# Side-chain choices in a minibinder for an OmpR/PhoB-type domain

The target is an OmpR/PhoB-type domain-containing protein from Bradyrhizobium.

Target sequence: MVVSTALPTQWRLTPKERDLFLSLLSNETVTKEMALLVLYGTEDRPEHSVAMFMSRVRAKTEAHGVTIETINRTGYRLVDRLVWAKTLKLDAVEH

Starting minibinder sequence: SRRLRRLLRLLFNPFGENDNEMTEEEAARVSPEELLASADRSKKKFGEFMAIVLLKRFRKLAIKNGYSPELVAAIDRTIRILA

The two are predicted to dock like this:
Amino acid sequence: MVVSTALPTQWRLTPKERDLFLSLLSNETVTKEMALLVLYGTEDRPEHSVAMFMSRVRAKTEAHGVTIETINRTGYRLVDRLVWAKTLKLDAVEH
Amino acid sequence: SRRLRRLLRLLFNPFGENDNEMTEEEAARVSPEELLASADRSKKKFGEFMAIVLLKRFRKLAIKNGYSPELVAAIDRTIRILA
């Protein structure tokens, strides 16, 4: 089961950052709505918090070849998601 | 709340196949069988990781709001089945 595969420790992602990255691997597009649920559950937190966490994830992973795109009005996607899923041995959903 | 409606929508109506939005009261009384069926659909739509996140968030809500211990146990069993 690839969900339990740990991300590289040298990326130094915090638990929330790890969960956010795993959501990007799990779905073609992660909407702000989905990201807020990943980060905070049902807490009423501002949407700009998603951008802050994405910035942190980008900063920690960019040197390792990770590219995260912002999709205007939709959310975020991981470039080469299925390649990353195979490389990291994580489960991913096409579509 | 808006976040609660979002959680319930993604977990219980991931494909938008039902016109009726599930209320918190209905969610609190969901059967174990309906929970598993909904979680399987959510897993199909969003993948295993996201489905488990949604279930964990629902579990936290159930505990916070005092839903039955039987529901919390059903959530835990559903997570184990999906994993």
């Amino acid at each position: 089961m690839v969900v339990s595969t740990a991300l590289p420790t040298q990326w130094r992602l915090t638990p929330k950052e790890r969960d956010l990255f795993l959501s990007l691997l799990s779905n073609e597009t992660v909407t702000k709505e989905m990201a807020l649920l990943v980060l905070y559950g049902t807490e009423d937190r501002p949407e700009h918090s998603v951008a802050m966490f994405m910035s942190r994830v980008r900063a920690k992973t960019e040197a390792h070849g990770v590219t995260i795109e912002t999709i205007n009005r939709t959310g975020y996607r991981l470039v080469d998601r299925l390649v990353w899923a195979k490389t990291l041995k994580l489960d991913a959903v096409e579509h | 709340s808006r976040r609660l409606r979002r959680l319930l929508r993604l977990l219980f109506n991931p494909f938008g196949e039902n016109d009726n939005e599930m209320t918190e009261e209905e969610a609190a009384r969901v059967s174990p069988e309906e929970l598993l069926a909904s979680a399987d659909r959510s897993k199909k739509k969003f993948g295993e990781f996201m489905a488990i996140v949604l279930l964990k968030r629902f579990r936290k809500l159930a505990i916070k709001n005092g839903y039955s211990p039987e529901l919390v146990a059903a959530i835990d069993r559903t997570i184990r089945i999906l994993a």

Every structure and every effect on binding below is a computed prediction, and none has been measured.

## Helices 3 and 4 and the binder's loops

Problem: Is the binder substitution Lys45Ile deleterious to modelled binding?

Solution: Yes, it is predicted to be deleterious. Lys45, in helix 3, grazes the target's Asn27 and Val93, while isoleucine only brushes Asn27. Such faint contacts do not explain the loss. The parent sequence, meaning the best design so far, changes only when a variant improves on it, so lysine stays.

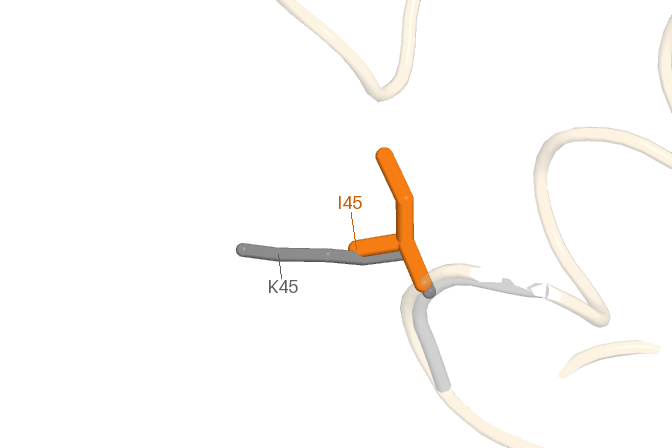
Lys45Ile, with the old side chain in gray and the new in orange; target residues are blue in close-ups, but none is near enough to appear here. Here and below, any dashes link polar atoms that lie close in one sampled model; a bond that most other predictions lack is treated as absent in the text.

Problem: Is the Glu48Trp variant expected to bind less well than the parent sequence?

Solution: Yes, weaker binding is predicted. Glu48, in helix 4, rests against the target's Met1, whereas tryptophan lies against Ala92 and Val93. Both ends of the target chain may be mobile, offering a large ring little stable shelter.

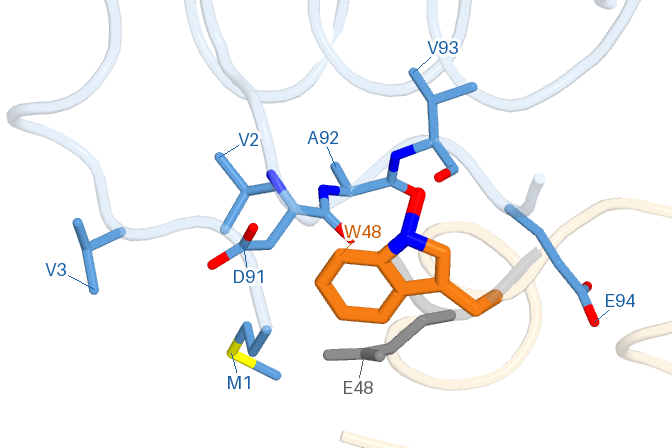
Glu48Trp, with target residues including Met1, Ala92 and Val93.

Problem: Should Phe49Arg be avoided?

Solution: Yes, predicted binding drops sharply. Phe49, in helix 4, lays its ring against the target's Asp19, Leu22, Ser23 and Ser26. With arginine, the binder cannot be placed reliably. This helical face probably needs a broad nonpolar cover, which a flexible, charged side chain supplies poorly.

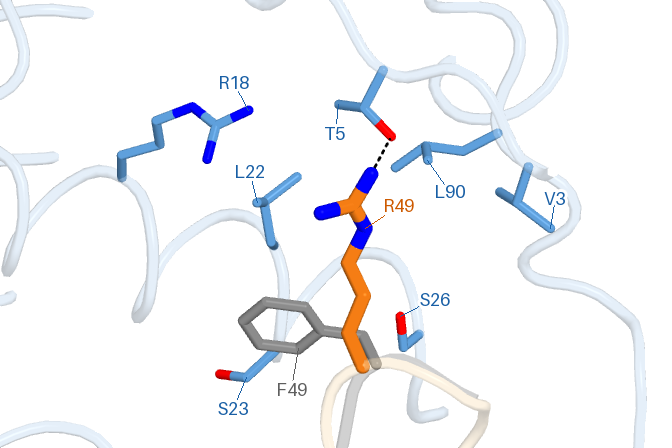
Phe49Arg, with target residues including Arg18, Leu22, Ser23 and Ser26.

Problem: Is complex formation favoured or disfavoured by Gly47Ala?

Solution: It is predicted to be strongly disfavoured. Gly47 links helices 3 and 4 and lightly touches the target's Ser26 and Val93. Alanine leaves the binder's placement uncertain. The turn may lack room for a methyl group, or need backbone angles that only glycine adopts easily.

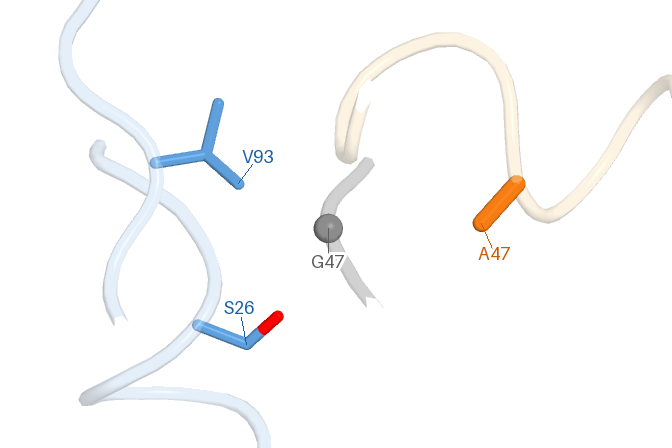
Gly47Ala laid onto the parent's pose, beside target Ser26 and Val93.

Problem: The Leu54Met variant and the parent sequence are predicted to bind about equally. True or false?

Solution: True, as modelled. Leu54, in helix 4, only skims the target's Leu37, while methionine packs against it. Binder Leu7 also gains contact with Leu37 as binder Arg6 loses it, so the packing seems to be redistributed without net benefit.

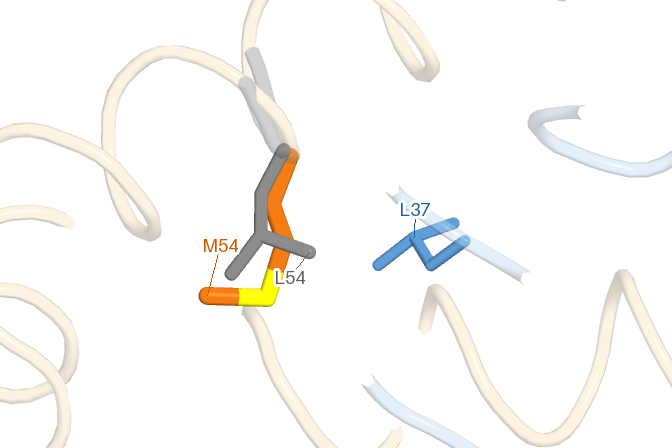
Leu54Met beside target Leu37.

Problem: Does Asn18Glu strengthen computed binding to the target?

Solution: No, predicted binding stays about the same. Neither side chain at this binder loop position makes a lasting contact with the target, so the added charge presumably has little to act on.

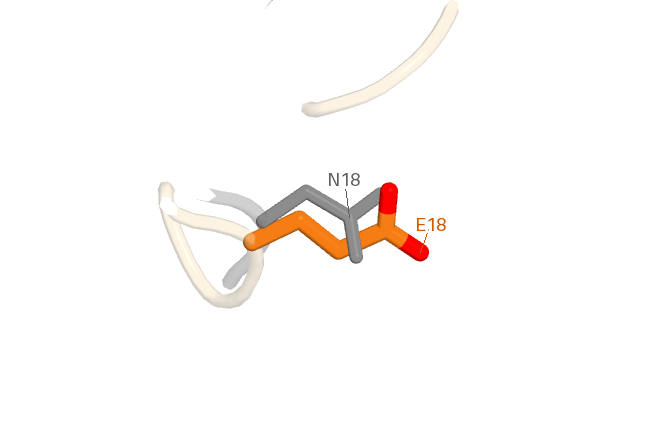
Asn18Glu, with no target residue close enough to draw.

## Helix 1 and the turn after helix 3

Problem: Is Arg3Asp deleterious to predicted binding?

Solution: Yes, the computed effect is deleterious. Arg3, in helix 1, leans on the target's Thr42 and hydrogen-bonds to the backbone of its Arg45. Aspartate keeps only the Thr42 contact, and a new salt bridge from binder Lys60 to target Glu43 does not compensate. A negative charge probably sits badly beside the target's acidic Glu43 and Asp44.

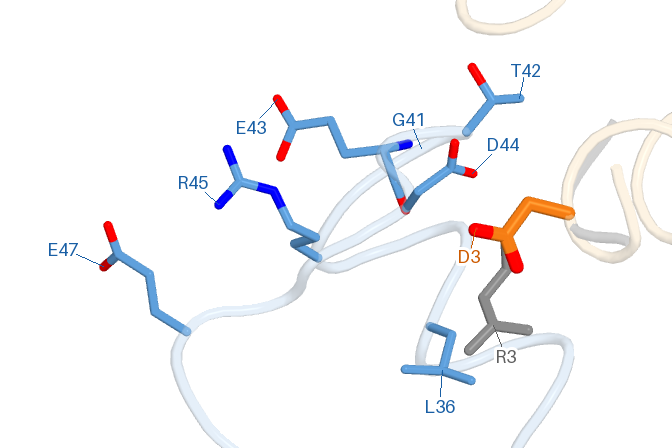
Arg3Asp, with target residues including Thr42, Glu43, Asp44 and Arg45.

Problem: Would the Phe46Thr variant be predicted to bind less well than the parent sequence?

Solution: Yes, weaker binding is expected. The backbone of Phe46, in helix 3, hydrogen-bonds to the target's Ser26 and Asn27. Threonine merely grazes Asn27, and binder Arg6 loses contact with target Leu37. Although the lost hydrogen bonds belong to the backbone, the ring may help hold it in position.

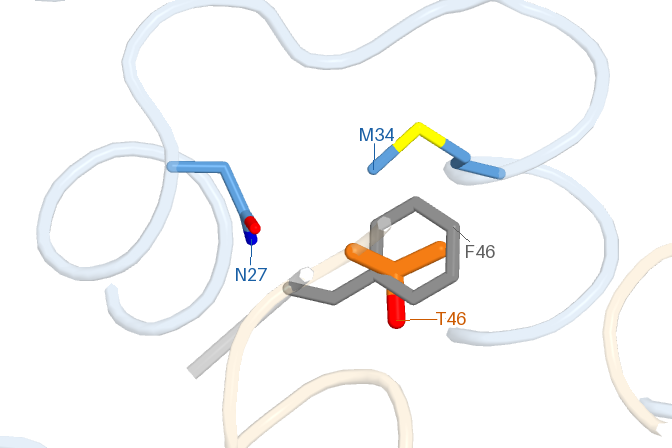
Phe46Thr beside target Asn27 and Met34.

Problem: Should Leu4Val be avoided?

Solution: No, it boosts predicted binding. Leu4, in helix 1, hardly meets the target's Thr42, whereas valine settles against it, though binder Arg6 loses contact with target Leu37. The shorter side chain may fit more snugly against the target's loop. Leu4Val is carried into the parent sequence.

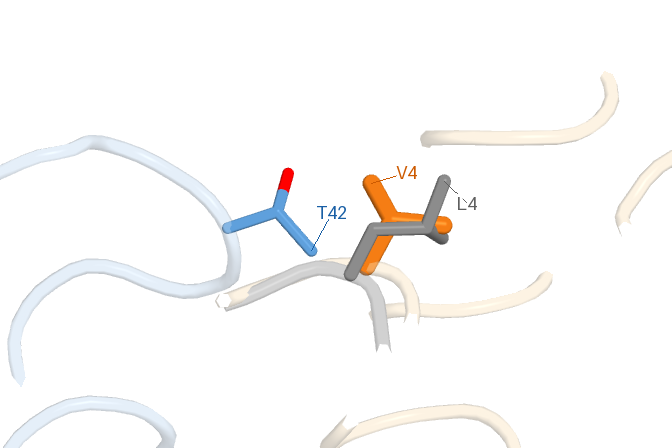
Leu4Val beside target Thr42.

Problem: Is complex formation favoured or disfavoured by Arg3Met?

Solution: It is predicted to be favoured. Methionine gives up arginine's hydrogen bond to the backbone of target Arg45, keeps the contact with Thr42, and adds Leu36 and Leu37. Its flexible, nonpolar chain suits those leucines, although the gain could also come from removing a charge that is costly to bury. Arg3Met joins Leu4Val in the parent sequence.

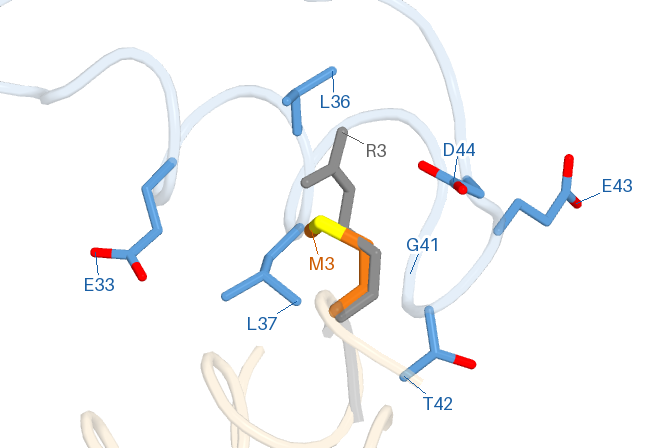
Arg3Met, with target residues including Leu36, Leu37 and Thr42.

Problem: The Leu10Gly variant and the parent sequence are expected to bind about equally. True or false?

Solution: False; the variant is predicted to bind far worse. Leu10, in helix 1, lightly touches the target's Glu33, Met34 and Leu37. Glycine keeps none of these contacts, and binder Phe46 loses its backbone hydrogen bond to target Ser26. So large an effect suggests a structural role, since glycine can destabilise a helix and leave a cavity.

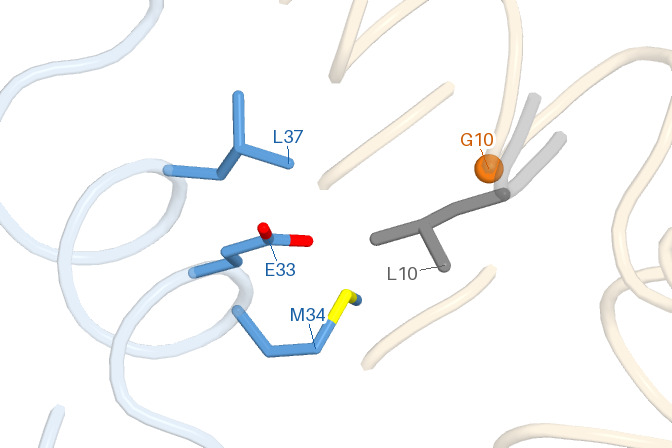
Leu10Gly beside target Glu33, Met34 and Leu37.

Problem: Does Gly47Thr strengthen predicted binding to the target?

Solution: No, modelled binding gets much weaker. Like glycine, threonine just brushes the target's Ser26, but the binder shifts. Neighbouring Phe46 loses its backbone hydrogen bond to target Asn27 and its packing against target Met34. Together with the alanine variant, this suggests that the turn tolerates side chains poorly.

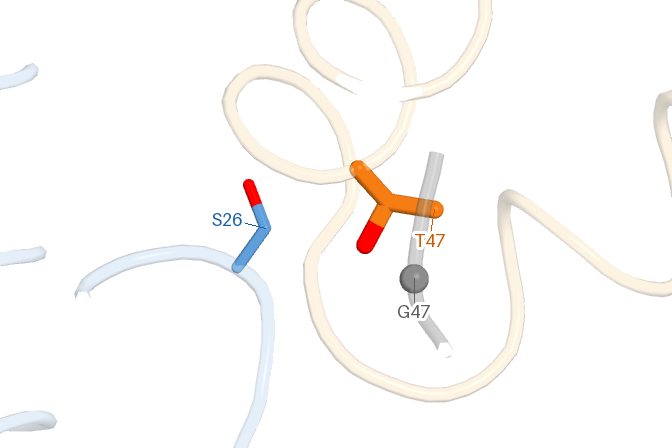
Gly47Thr beside target Ser26.

Problem: Is Arg6Ala deleterious to modelled binding?

Solution: No, it is predicted to be advantageous. Arg6, in helix 1, lies against the target's Glu33 and forms a salt bridge with it. Alanine retains only the packing, and binder Phe46 loses its backbone hydrogen bond to target Asn27. The contacts do not explain the gain; perhaps a small, helix-favouring residue is worth more here than the salt bridge. Arg6Ala is added to the parent sequence.

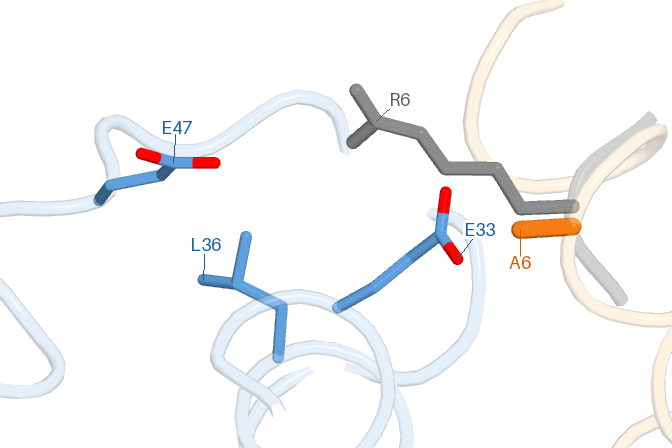
Arg6Ala beside target Glu33, Leu36 and Glu47.

## Along the faces of helices 4 and 1

Problem: Is the Ile52Leu variant expected to bind less well than the parent sequence?

Solution: No, comparable binding is predicted. Ile52, in helix 4, has no consistent target contact, and leucine only just reaches the target's Met1. Exchanging similar nonpolar side chains at the margin of the interface apparently matters little.

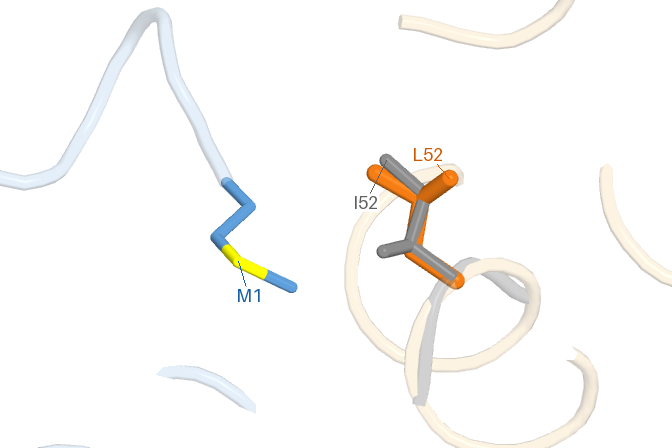
Ile52Leu beside target Met1.

Problem: Should Val53Ile be avoided?

Solution: Not necessarily; it is predicted to be neutral. Both side chains reach from helix 4 to sit against the target's Val38. Valine seems sufficient for this nonpolar contact, and isoleucine's extra carbon finds no new partner.

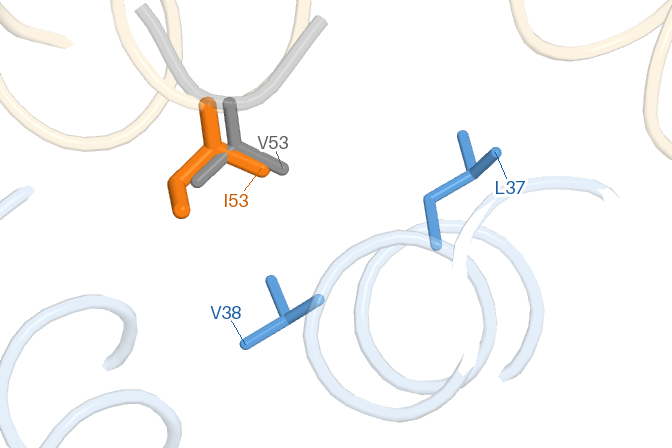
Val53Ile beside target Leu37 and Val38.

Problem: Is complex formation favoured or disfavoured by Leu10Phe?

Solution: Neither; it is modelled as essentially unaffected. Leucine grazes the target's Met34 and Leu37, while phenylalanine presses against both and against Glu33. Read alongside the glycine variant, this suggests that position 10 needs nonpolar bulk and that leucine already supplies enough.

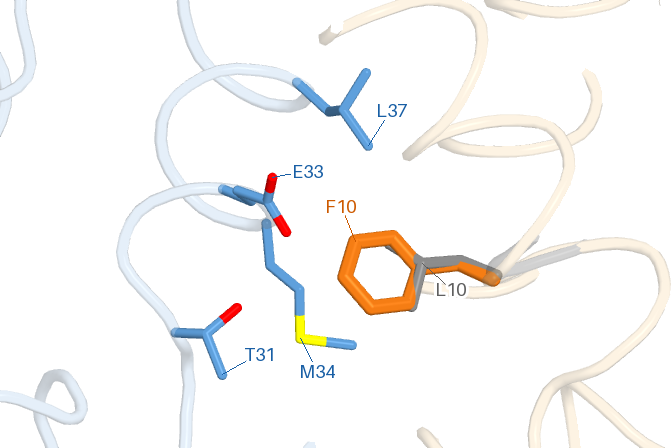
Leu10Phe beside target Thr31, Glu33, Met34 and Leu37.

Problem: The Phe49Gly variant and the parent sequence are expected to bind about equally. True or false?

Solution: False; predicted binding is far worse. The parent's ring covers the target's Asp19, Leu22 and Ser23, whereas glycine makes only a glancing contact with Ser26. Since arginine is also very costly here, losing the ring's packing is the likely common cause.

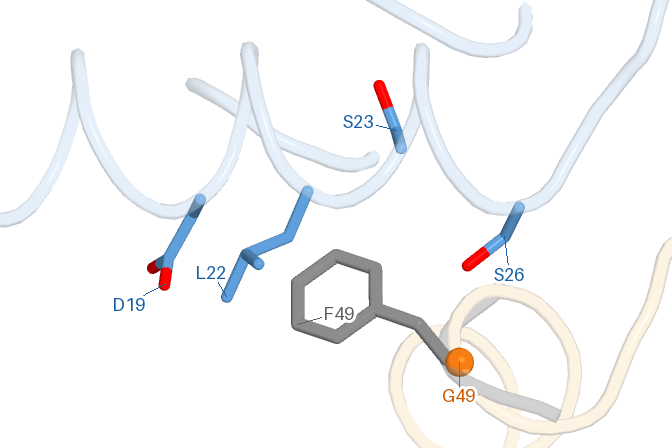
Phe49Gly beside target Asp19, Leu22, Ser23 and Ser26.

Problem: Does Met3Gln strengthen predicted binding to the target?

Solution: No, computed binding stays about the same. Glutamine keeps methionine's contact with target Thr42 but loses Leu36 and Leu37. Binder Phe46 regains its backbone hydrogen bond to target Asn27, while binder Arg2 loses one to the backbone of target Arg45. The leucine contacts thus look dispensable, and being uncharged may be what sets methionine and glutamine apart from arginine and aspartate.

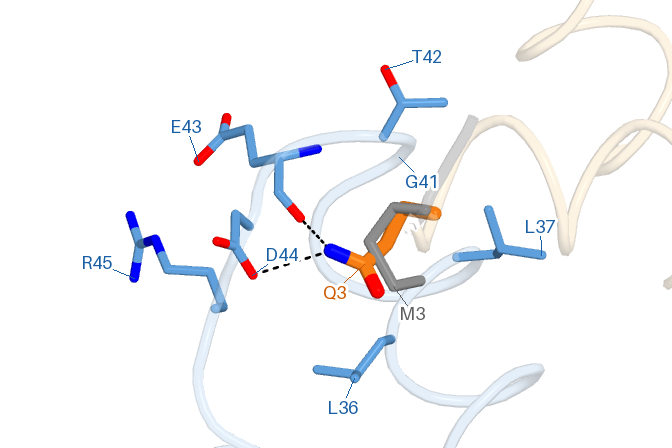
Met3Gln, with target residues including Leu36, Leu37, Thr42 and Arg45.

## The whole interface

The best design carries Arg3Met + Leu4Val + Arg6Ala, all in helix 1, and is predicted to bind far better than the starting sequence.

Final sequence: SRMVRALLRLLFNPFGENDNEMTEEEAARVSPEELLASADRSKKKFGEFMAIVLLKRFRKLAIKNGYSPELVAAIDRTIRILA

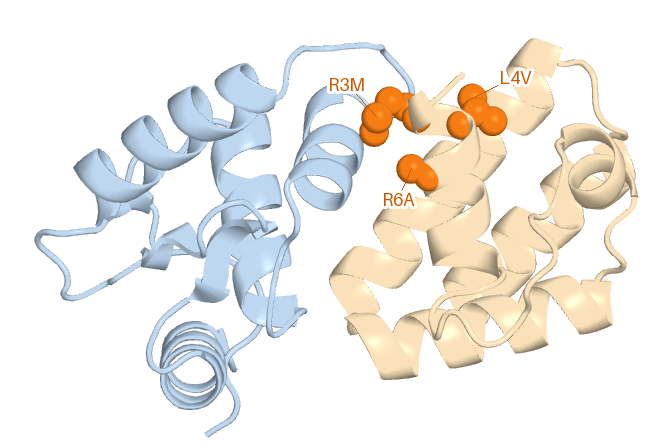
The final complex, with the target pale blue, the binder pale orange and the side chains of Arg3Met + Leu4Val + Arg6Ala as orange spheres.

The predictions favour a binder anchored around the turn between helices 3 and 4. They call for an aromatic ring at position 49 against the target's Asp19, Leu22 and Ser23, glycine at 47, and phenylalanine at 46, which meets target Asn27 and Met34 while its backbone bonds to Ser26. Further along, binder Met50 covers target Met34 and Val38, and either valine or isoleucine suits position 53. Binder Arg57 hydrogen-bonds to the target's backbone at Leu37 and Val38, although neither it nor Met50 is varied here.

In helix 1, the predictions favour uncharged methionine or glutamine at position 3 and compact valine at 4, which join binder Leu7 against target Thr42. They also prefer alanine over arginine at 6, and leucine or phenylalanine at 10. Binder Arg2 and Arg9, both untested, form salt bridges with target Asp44 and Glu33 respectively.

The largest predicted penalties come from replacing the binder's Phe49, adding a side chain at 47 or putting glycine at 10. Aspartate at 3, isoleucine at 45, threonine at 46 and tryptophan at 48 are also best avoided.